# Designing an antibody against a Microvirga DUF6894 protein

The target is a DUF6894 domain-containing protein from Microvirga, possibly one domain of it: MPRFYFAIQGLSVTEELGQIDLPNRTAAHDEALKAARAYRAALSRENMDPAHFAVVFDQRHRVVEVISFREV

The starting design is an antibody Fv with a VH and a VL chain: VH: QVQLVQSGAEVKKPGASVKVSCKASGYTFTDGYMHWVRQAPGQGLEWMGWINPNSGDTNYAQKFQGRVTMTRDTSISTAYMELSRLRSDDTAVYYCARDRDGSSYLLSMLMAYWGQGTLVTVSS VL: DIQMTQSPSSLSASVGDRVTITCRASQSILQLLNWYQQKPGKAPKLLIYAANKLESGVPSRFSGSGSGTDFTLTISSLQPEDFATYYCQQTFNTPLTFGQGTKVEIK

The predicted pose of the binder on its target:
């Protein structure tokens, strides 16, 4: 099962969310959406910087998903 | 005190191979990636690839695929980079480099600690 | 592969000058960009990571900015020890490519 690495990247924050073994990129996309929604909820409480992204890397360190917080 | 100590300078003929060692101390060797970067005389920096010392998994720049082999021996905290079928344009200083610690995947892409460099000269 | 283009290739400056070096990526790399300093005969030294985060032990006169494709390293007041070559590097995708370097020389 492929491994995917999840992070949040913003102008003033970079946060590693962890790694998950998932069957495919569609599952990784769904996990990235869930992570972005949860993290955004915490940001609105703290009044965070603009422009944030959920980013997913594969085991070769190639970006396979970029999800703007504007899209969630 | 993180320290990366590389093997000494080498002179090689075209077509030969070279194997550079990088002995690590001052941290847990299997935590984080070991990167290899080269620099030809008077030129910029060129990333060659990495090895994950824990798993032995490697990731090579396409330019070196088929000629480079990165290995490690965890019992002596040492990483190796071997480059085969050497050409004169492989003359360069070869560096090993790694992040501050192995606790973060994104920080594993940093090169906070560098070896002293190993000059490999390829001449006919 | 992502190409990193630095400007200028070299510059001459005096102690006390404000120095600005730019780095442009061939595609968006978000803020996954590092800056390194290298002096002749020495290994590179990490200055800035994640575009704008200062590495521990690096003087506060160094700062980084930018996101997407355009990035800047600024030295607010150049010191004698800052005459060196500076490299940007993207960490968005492998291969982890460097810019071609910017040499900062004494005027």

The site on the target combines strands and loops. The strands supply Tyr5, Ala7, Gln9, Thr14, Glu16, Phe53, Val55, Phe57 and Val66, a largely hydrophobic set with a few polar members. One loop runs from Gly10 to Ser12, and another from Asp58 to Val63, including the basic stretch Arg60, His61 and Arg62.

Every structure and binding effect described here is computed, and none has been measured. Each round mutates the best design so far, called the reference, and is compared with it. Residues are numbered sequentially along each chain, and antibody residues carry a VH or VL label.

Round 1. The mutation is VH leucine 106 to isoleucine, in CDR-H3. The leucine rests against target Phe57, and its backbone hydrogen bonds to Glu16. Predicted affinity is essentially unchanged, so the starting design remains the reference. Isoleucine keeps both interactions and adds contact with Ala7 and Glu16. The two isomers probably cover this hydrophobic spot about equally well.

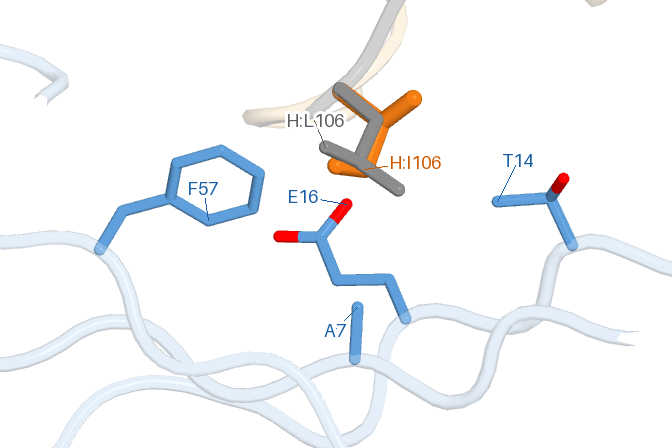
VH leucine 106 to isoleucine, with the old side chain in gray, the new one in orange and target Ala7, Thr14, Glu16 and Phe57 in blue. These views use one predicted model apiece and draw its polar contacts as dashes; the description keeps to bonds found in a majority of the models.

Round 2. In CDR-L3, VL asparagine 93 changes to tryptophan. The asparagine lies against target Arg62 and hydrogen bonds to the backbone of Val63. The variant is a far poorer predicted binder and is dropped. It cannot be placed reliably on the target, so its contacts are unknown. A bulky indole is probably a poor substitute for a short amide that reaches the target's backbone.

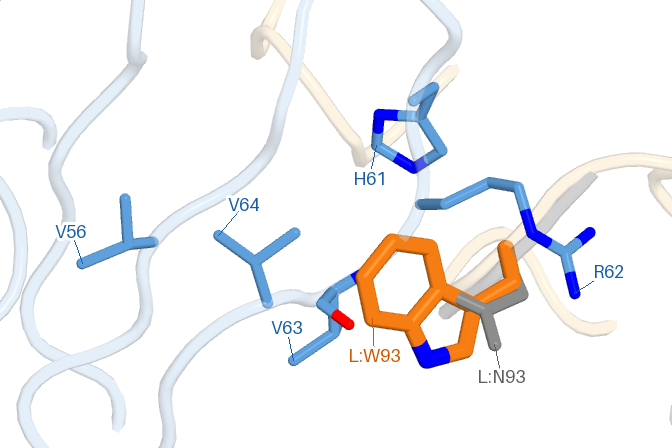
VL asparagine 93 to tryptophan, overlaid on the reference pose near target His61, Arg62 and Val63.

Round 3. VL leucine 30 to methionine alters a CDR-L1 residue that touches target Gln9 and Phe53. Expected affinity stays about level, and the reference stands. Methionine keeps Gln9 and trades Phe53 for Val55, while elsewhere VH Asn59 loses a hydrogen bond to Arg60. This patch appears to accept either medium-sized hydrophobic side chain.

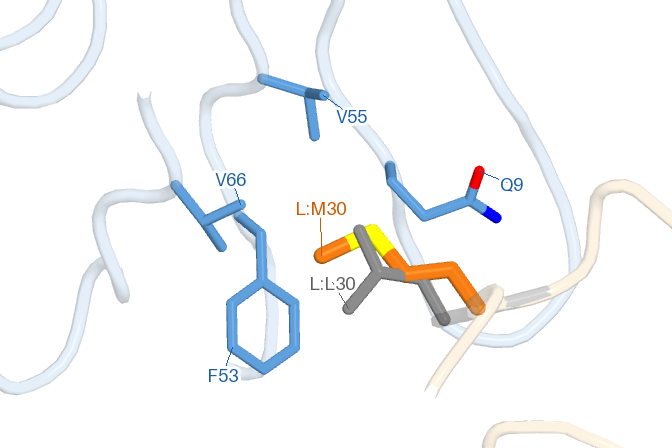
VL leucine 30 to methionine, beside target Gln9, Phe53, Val55 and Val66.

Round 4. Next comes VL asparagine 93 to glutamine, at the residue that meets target Arg62 and the Val63 backbone. This is expected to reduce affinity sharply, and it is not kept. No dependable binding pose emerges. Glutamine offers the same amide on a chain one carbon longer, which suggests that the length of the side chain matters as well as its polarity.

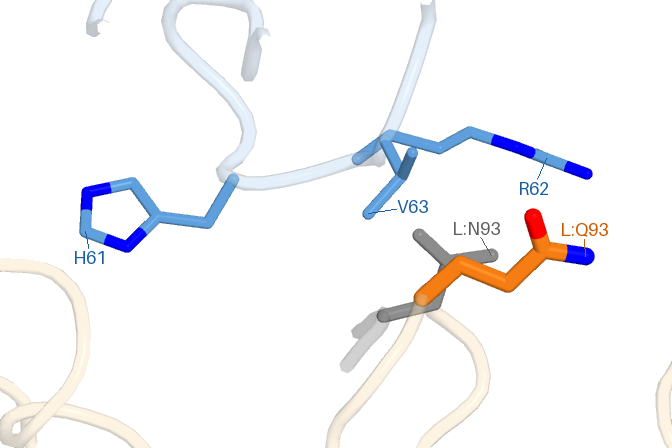
VL asparagine 93 to glutamine, with target His61, Arg62 and Val63.

Round 5. The neighboring position receives VL threonine 94 to tryptophan. The threonine hydrogen bonds to the backbone of target Arg60 and sits against His61, while its own backbone bonds to His61 and Arg62. Predicted binding is much weaker, so the reference is unchanged. The modelled complex is too uncertain to read, but a large ring plausibly crowds a place where the two backbones come close together.

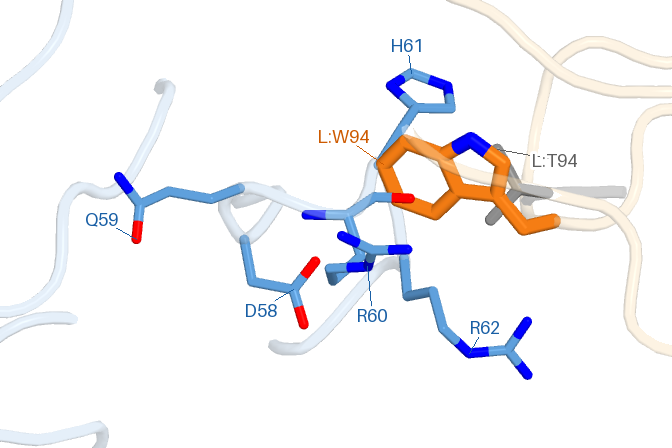
VL threonine 94 to tryptophan, superimposed on the reference pose beside target residues Asp58 to Arg62.

Round 6. Three mutations arrive together: VH tyrosine 105 to leucine, VL leucine 30 to tryptophan and VL lysine 53 to glycine. The tyrosine contacts target Tyr5, Phe57 and His61, hydrogen bonds to His61, and bonds through its backbone to Glu16. The leucine touches Gln9 and Phe53, and the lysine only grazes Ser12, Val13 and Thr14. The combination is a much poorer predicted binder and is discarded. Its position on the target is unresolved. Losing the tyrosine's ring and hydroxyl is a plausible cause, but the effect cannot be assigned to any one mutation.

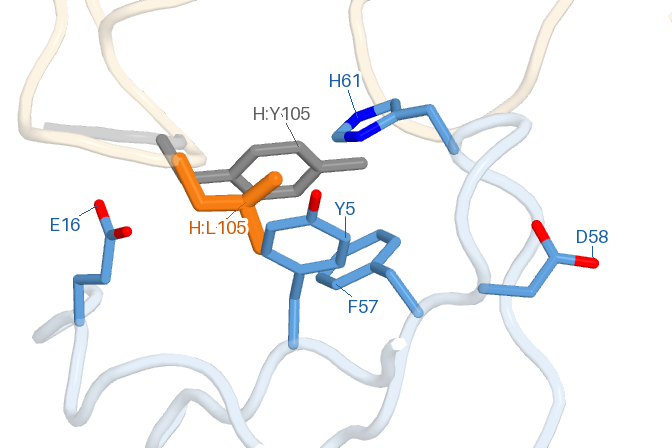
VH tyrosine 105 to leucine, among target Tyr5, Glu16, Phe57, Asp58 and His61.

Round 7. VL threonine 94 to glutamine replaces the residue that runs along target Arg60, His61 and Arg62. The mutation is expected to reduce affinity greatly and is left behind. Again there is no trustworthy pose. Glutamine can form hydrogen bonds, but like tryptophan it is larger than threonine, so a compact side chain with a hydroxyl close to the backbone may be what fits.

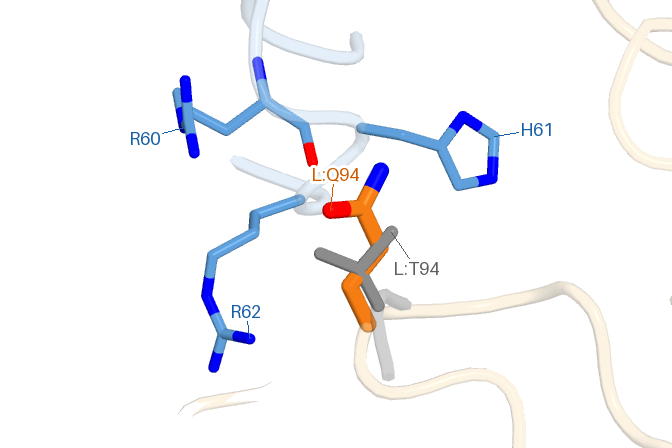
VL threonine 94 to glutamine, laid over the reference pose with target Arg60, His61 and Arg62.

Round 8. VH tyrosine 105 changes to aspartate, replacing the ring that lies against target Tyr5, Phe57 and His61. The result is a far poorer predicted binder, and the tyrosine stays. The variant has no well-defined placement. Aspartate probably cannot cover those aromatic residues, and it brings a negative charge near target Glu16 and Asp58.

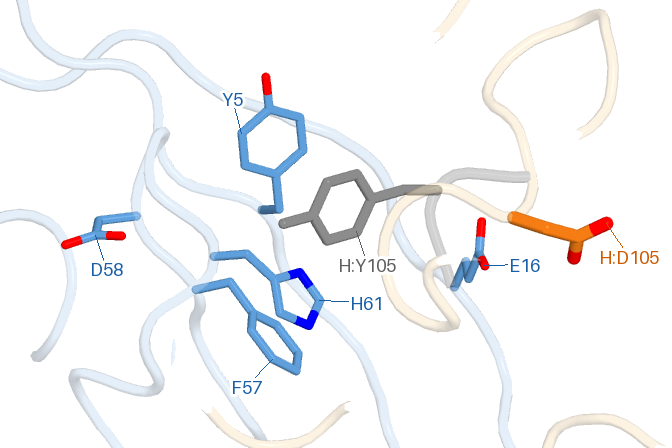
VH tyrosine 105 to aspartate, shown with target Tyr5, Glu16, Phe57, Asp58 and His61.

Round 9. The mutation is VL phenylalanine 92 to asparagine, at a CDR-L3 residue in contact with target Val63. Predicted affinity falls steeply, and the starting design is still the reference. The prediction does not settle on a binding mode. A small polar amide would likely leave the valine poorly covered, and the ring may also support the shape of its own loop.

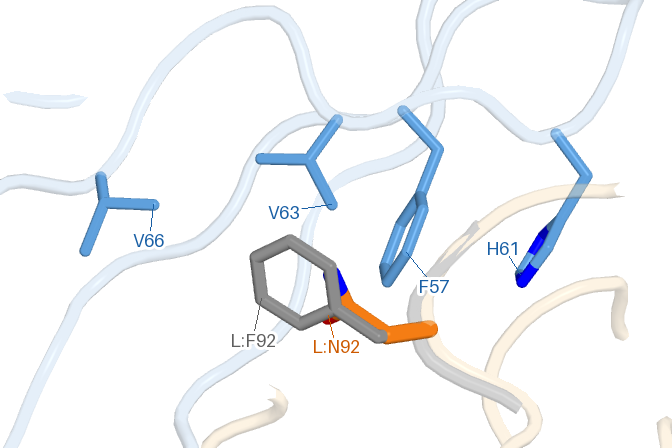
VL phenylalanine 92 to asparagine, placed on the reference pose near target Phe57, His61, Val63 and Val66.

Round 10. This round combines VH asparagine 59 to leucine, VH leucine 106 to isoleucine and VH leucine 110 to isoleucine. The asparagine, in CDR-H2, lies against target Arg60 and hydrogen bonds to its side chain and backbone. VH Leu106 meets Phe57 and Glu16, while VH Leu110 has no consistent target contact. Together the mutations are expected to enhance affinity, and all three enter the new reference. VH Leu59 keeps contact with Arg60 without the hydrogen bonds. VH Ile106 touches Ala7 and Phe57, though its backbone bond to Glu16 is not seen here, and VH Ile110 still makes no steady contact. VL Leu30 also reaches Val66. Leucine may suit the hydrocarbon stem of the arginine, but the credit cannot be divided: only the change at VH 106 has been tried alone, and it was neutral.

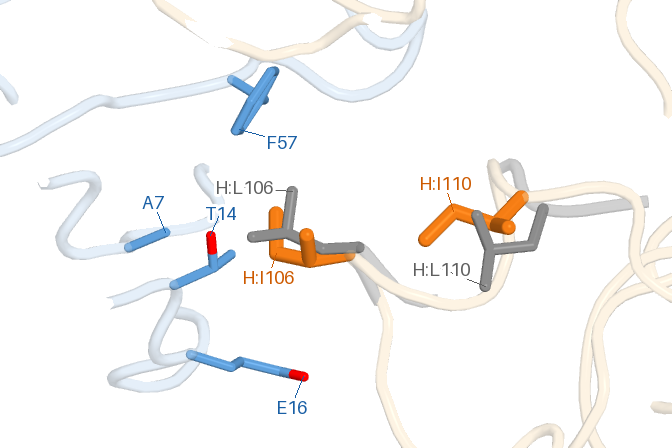
VH leucine 106 to isoleucine and VH leucine 110 to isoleucine, with target Ala7, Thr14, Glu16 and Phe57.

Round 11. VL asparagine 93 to glutamine is now made in the new reference, where the asparagine still meets target Arg62 and the Val63 backbone. It is a much poorer predicted binder here too, and is not carried forward. This time the contacts can be read: glutamine keeps both interactions, while VL Leu32 loses touch with Phe57. The longer side chain may shift the light chain a little, although the contacts alone do not explain so large a drop.

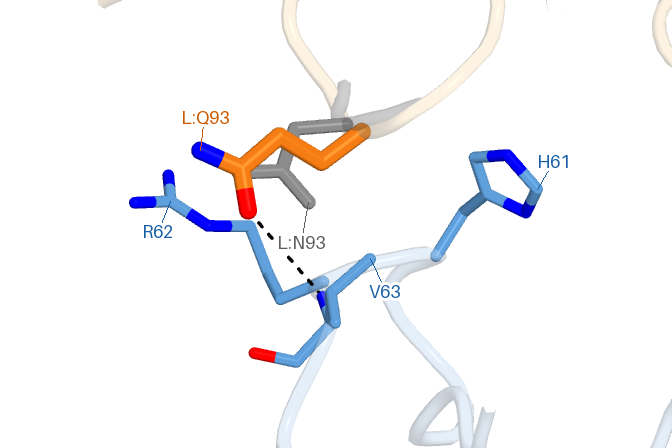
VL asparagine 93 to glutamine, next to target His61, Arg62 and Val63.

Round 12. In CDR-L1, VL leucine 32 changes to tyrosine. The leucine rests on target Phe57. The variant is a better predicted binder and becomes the reference. Tyrosine retains Phe57 and extends to Gln9, which it both touches and hydrogen bonds. Elsewhere, VL Gln31 gains contact with Gln9 and VH Ile106 with Glu16, while VL Leu30 loses Val66. The likely advantage is that tyrosine serves both kinds of surface, with a ring for the phenylalanine and a hydroxyl for the glutamine.

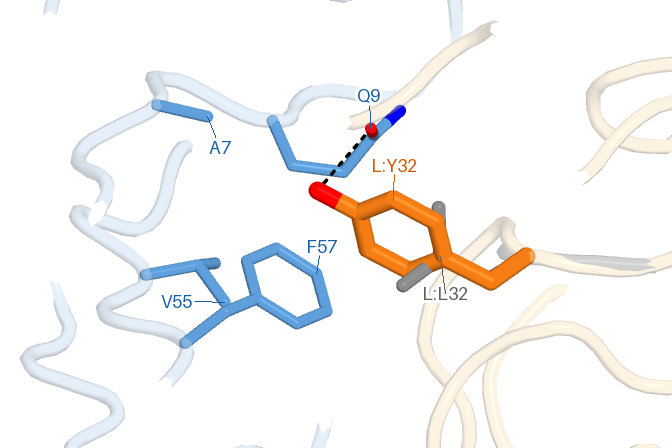
VL leucine 32 to tyrosine, with target Ala7, Gln9, Val55 and Phe57.

Round 13. The mutations are VH tyrosine 105 to arginine, VL leucine 30 to isoleucine and VL asparagine 52 to tryptophan. In this reference, the tyrosine contacts target Tyr5, Phe57 and His61 and hydrogen bonds with Glu16, Asp58 and His61. The leucine touches Gln9 and Phe53, and the asparagine bonds to the Leu11 backbone. The set is expected to reduce affinity and is not adopted. Arginine keeps Tyr5, Glu16 and Asp58 and reaches Gln59, but loses Phe57 and the hydrogen bonds to His61, which it still touches. Isoleucine adds Val66, and tryptophan keeps the backbone bond while settling against Leu11 and Ser12. VL Tyr32 gains Val55 but loses its bond to Gln9, and VL Lys53 loses one to the Ser12 backbone. The lost interactions may outweigh the new ones, though no single mutation can be blamed.

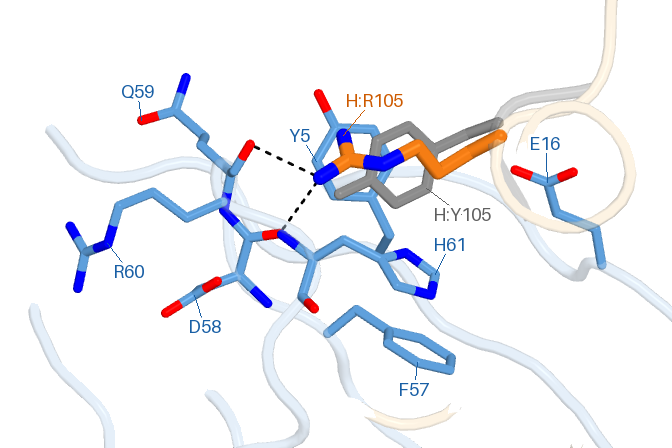
VH tyrosine 105 to arginine, among target Tyr5, Glu16 and residues Phe57 to His61.

Round 14. VL lysine 53 to glutamine changes a CDR-L2 residue that, in the current reference, hydrogen bonds to the backbone of target Ser12. Predicted binding weakens greatly, so the lysine is retained. No reliable complex is obtained. The shorter, neutral glutamine may fail to reach that backbone, although one hydrogen bond seems too little to account for the whole effect.

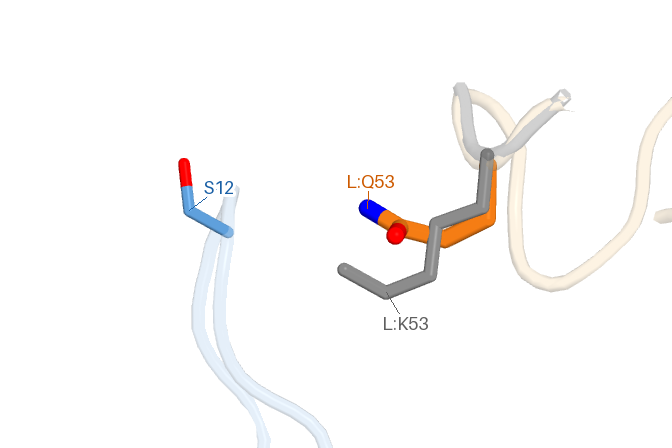
VL lysine 53 to glutamine, overlaid on the reference pose beside target Ser12.

Round 15. VL threonine 94 to tryptophan is applied to the current reference, in which the threonine hydrogen bonds with the backbones of target Arg60 and His61 and lies against His61. As before, the mutation is expected to reduce affinity sharply, and it is dropped. The pose is again uncertain. The mutations adopted elsewhere seem to have made no more room at this position.

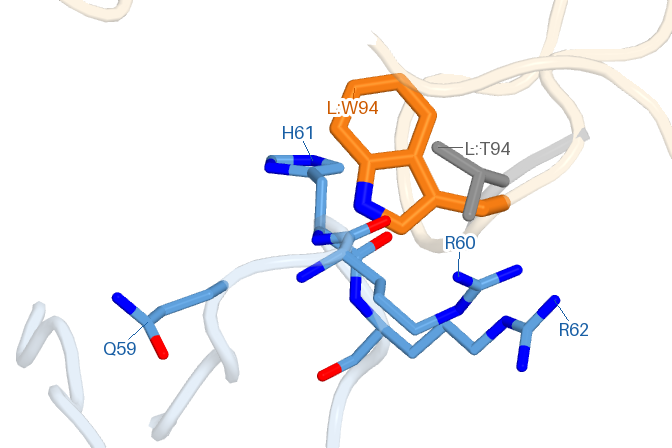
VL threonine 94 to tryptophan, superimposed on the reference pose near target Gln59, Arg60, His61 and Arg62.

Round 16. The mutation is VH aspartate 99 to glycine, at a CDR-H3 residue with no consistent target contact. It is expected to enhance affinity and is kept. Glycine makes no steady contact either, so the contacts do not explain the gain. Removing a charge or freeing the backbone might help CDR-H3 take up its bound shape.

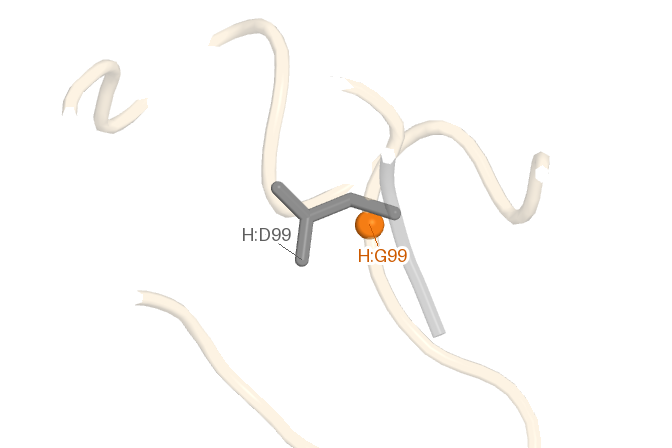
VH aspartate 99 to glycine, with no target residue close enough to be drawn.

The design from round 16 is the best overall: VH: QVQLVQSGAEVKKPGASVKVSCKASGYTFTDGYMHWVRQAPGQGLEWMGWINPNSGDTLYAQKFQGRVTMTRDTSISTAYMELSRLRSDDTAVYYCARGRDGSSYILSMIMAYWGQGTLVTVSS VL: DIQMTQSPSSLSASVGDRVTITCRASQSILQYLNWYQQKPGKAPKLLIYAANKLESGVPSRFSGSGSGTDFTLTISSLQPEDFATYYCQQTFNTPLTFGQGTKVEIK

It carries VH Leu59, Gly99, Ile106 and Ile110, along with VL Tyr32. It is a far better predicted binder than the starting design, and its interface is modelled with confidence.

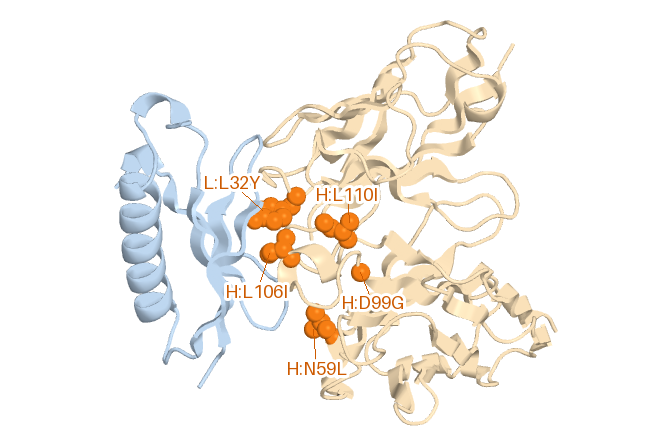
The whole final complex, with the target in pale blue, the antibody in pale orange and the side chains that differ from the start as orange spheres.

So what does this target want from a binder? Over its strands, the predictions favor hydrophobic cover with well-placed polar groups. That means tyrosine at VH 105, against target Tyr5, Phe57 and His61, and tyrosine at VL 32, linking Phe57 with Gln9. Leucine or isoleucine serves at VH 106, and leucine or methionine at VL 30. In the final model, VH Ser104 and the CDR-H3 backbone supply hydrogen bonds to target Glu16.

Along the target loop from Arg60 to Val63, the predictions favor a close fit: phenylalanine at VL 92, and the short polar side chains of asparagine at VL 93 and threonine at VL 94. VH Trp50 and Leu59 cover Arg60, though the leucine's benefit is seen only in combination. At the other target loop, VL Gln31, Asn52 and Lys53 bond to the backbone of Leu11 and Ser12. Away from the contacts, glycine is favored over aspartate at VH 99.

The changes to avoid, by these predictions, are larger side chains at VL 93 or 94, small polar replacements for the rings at VH 105 and VL 92, and glutamine in place of VL Lys53.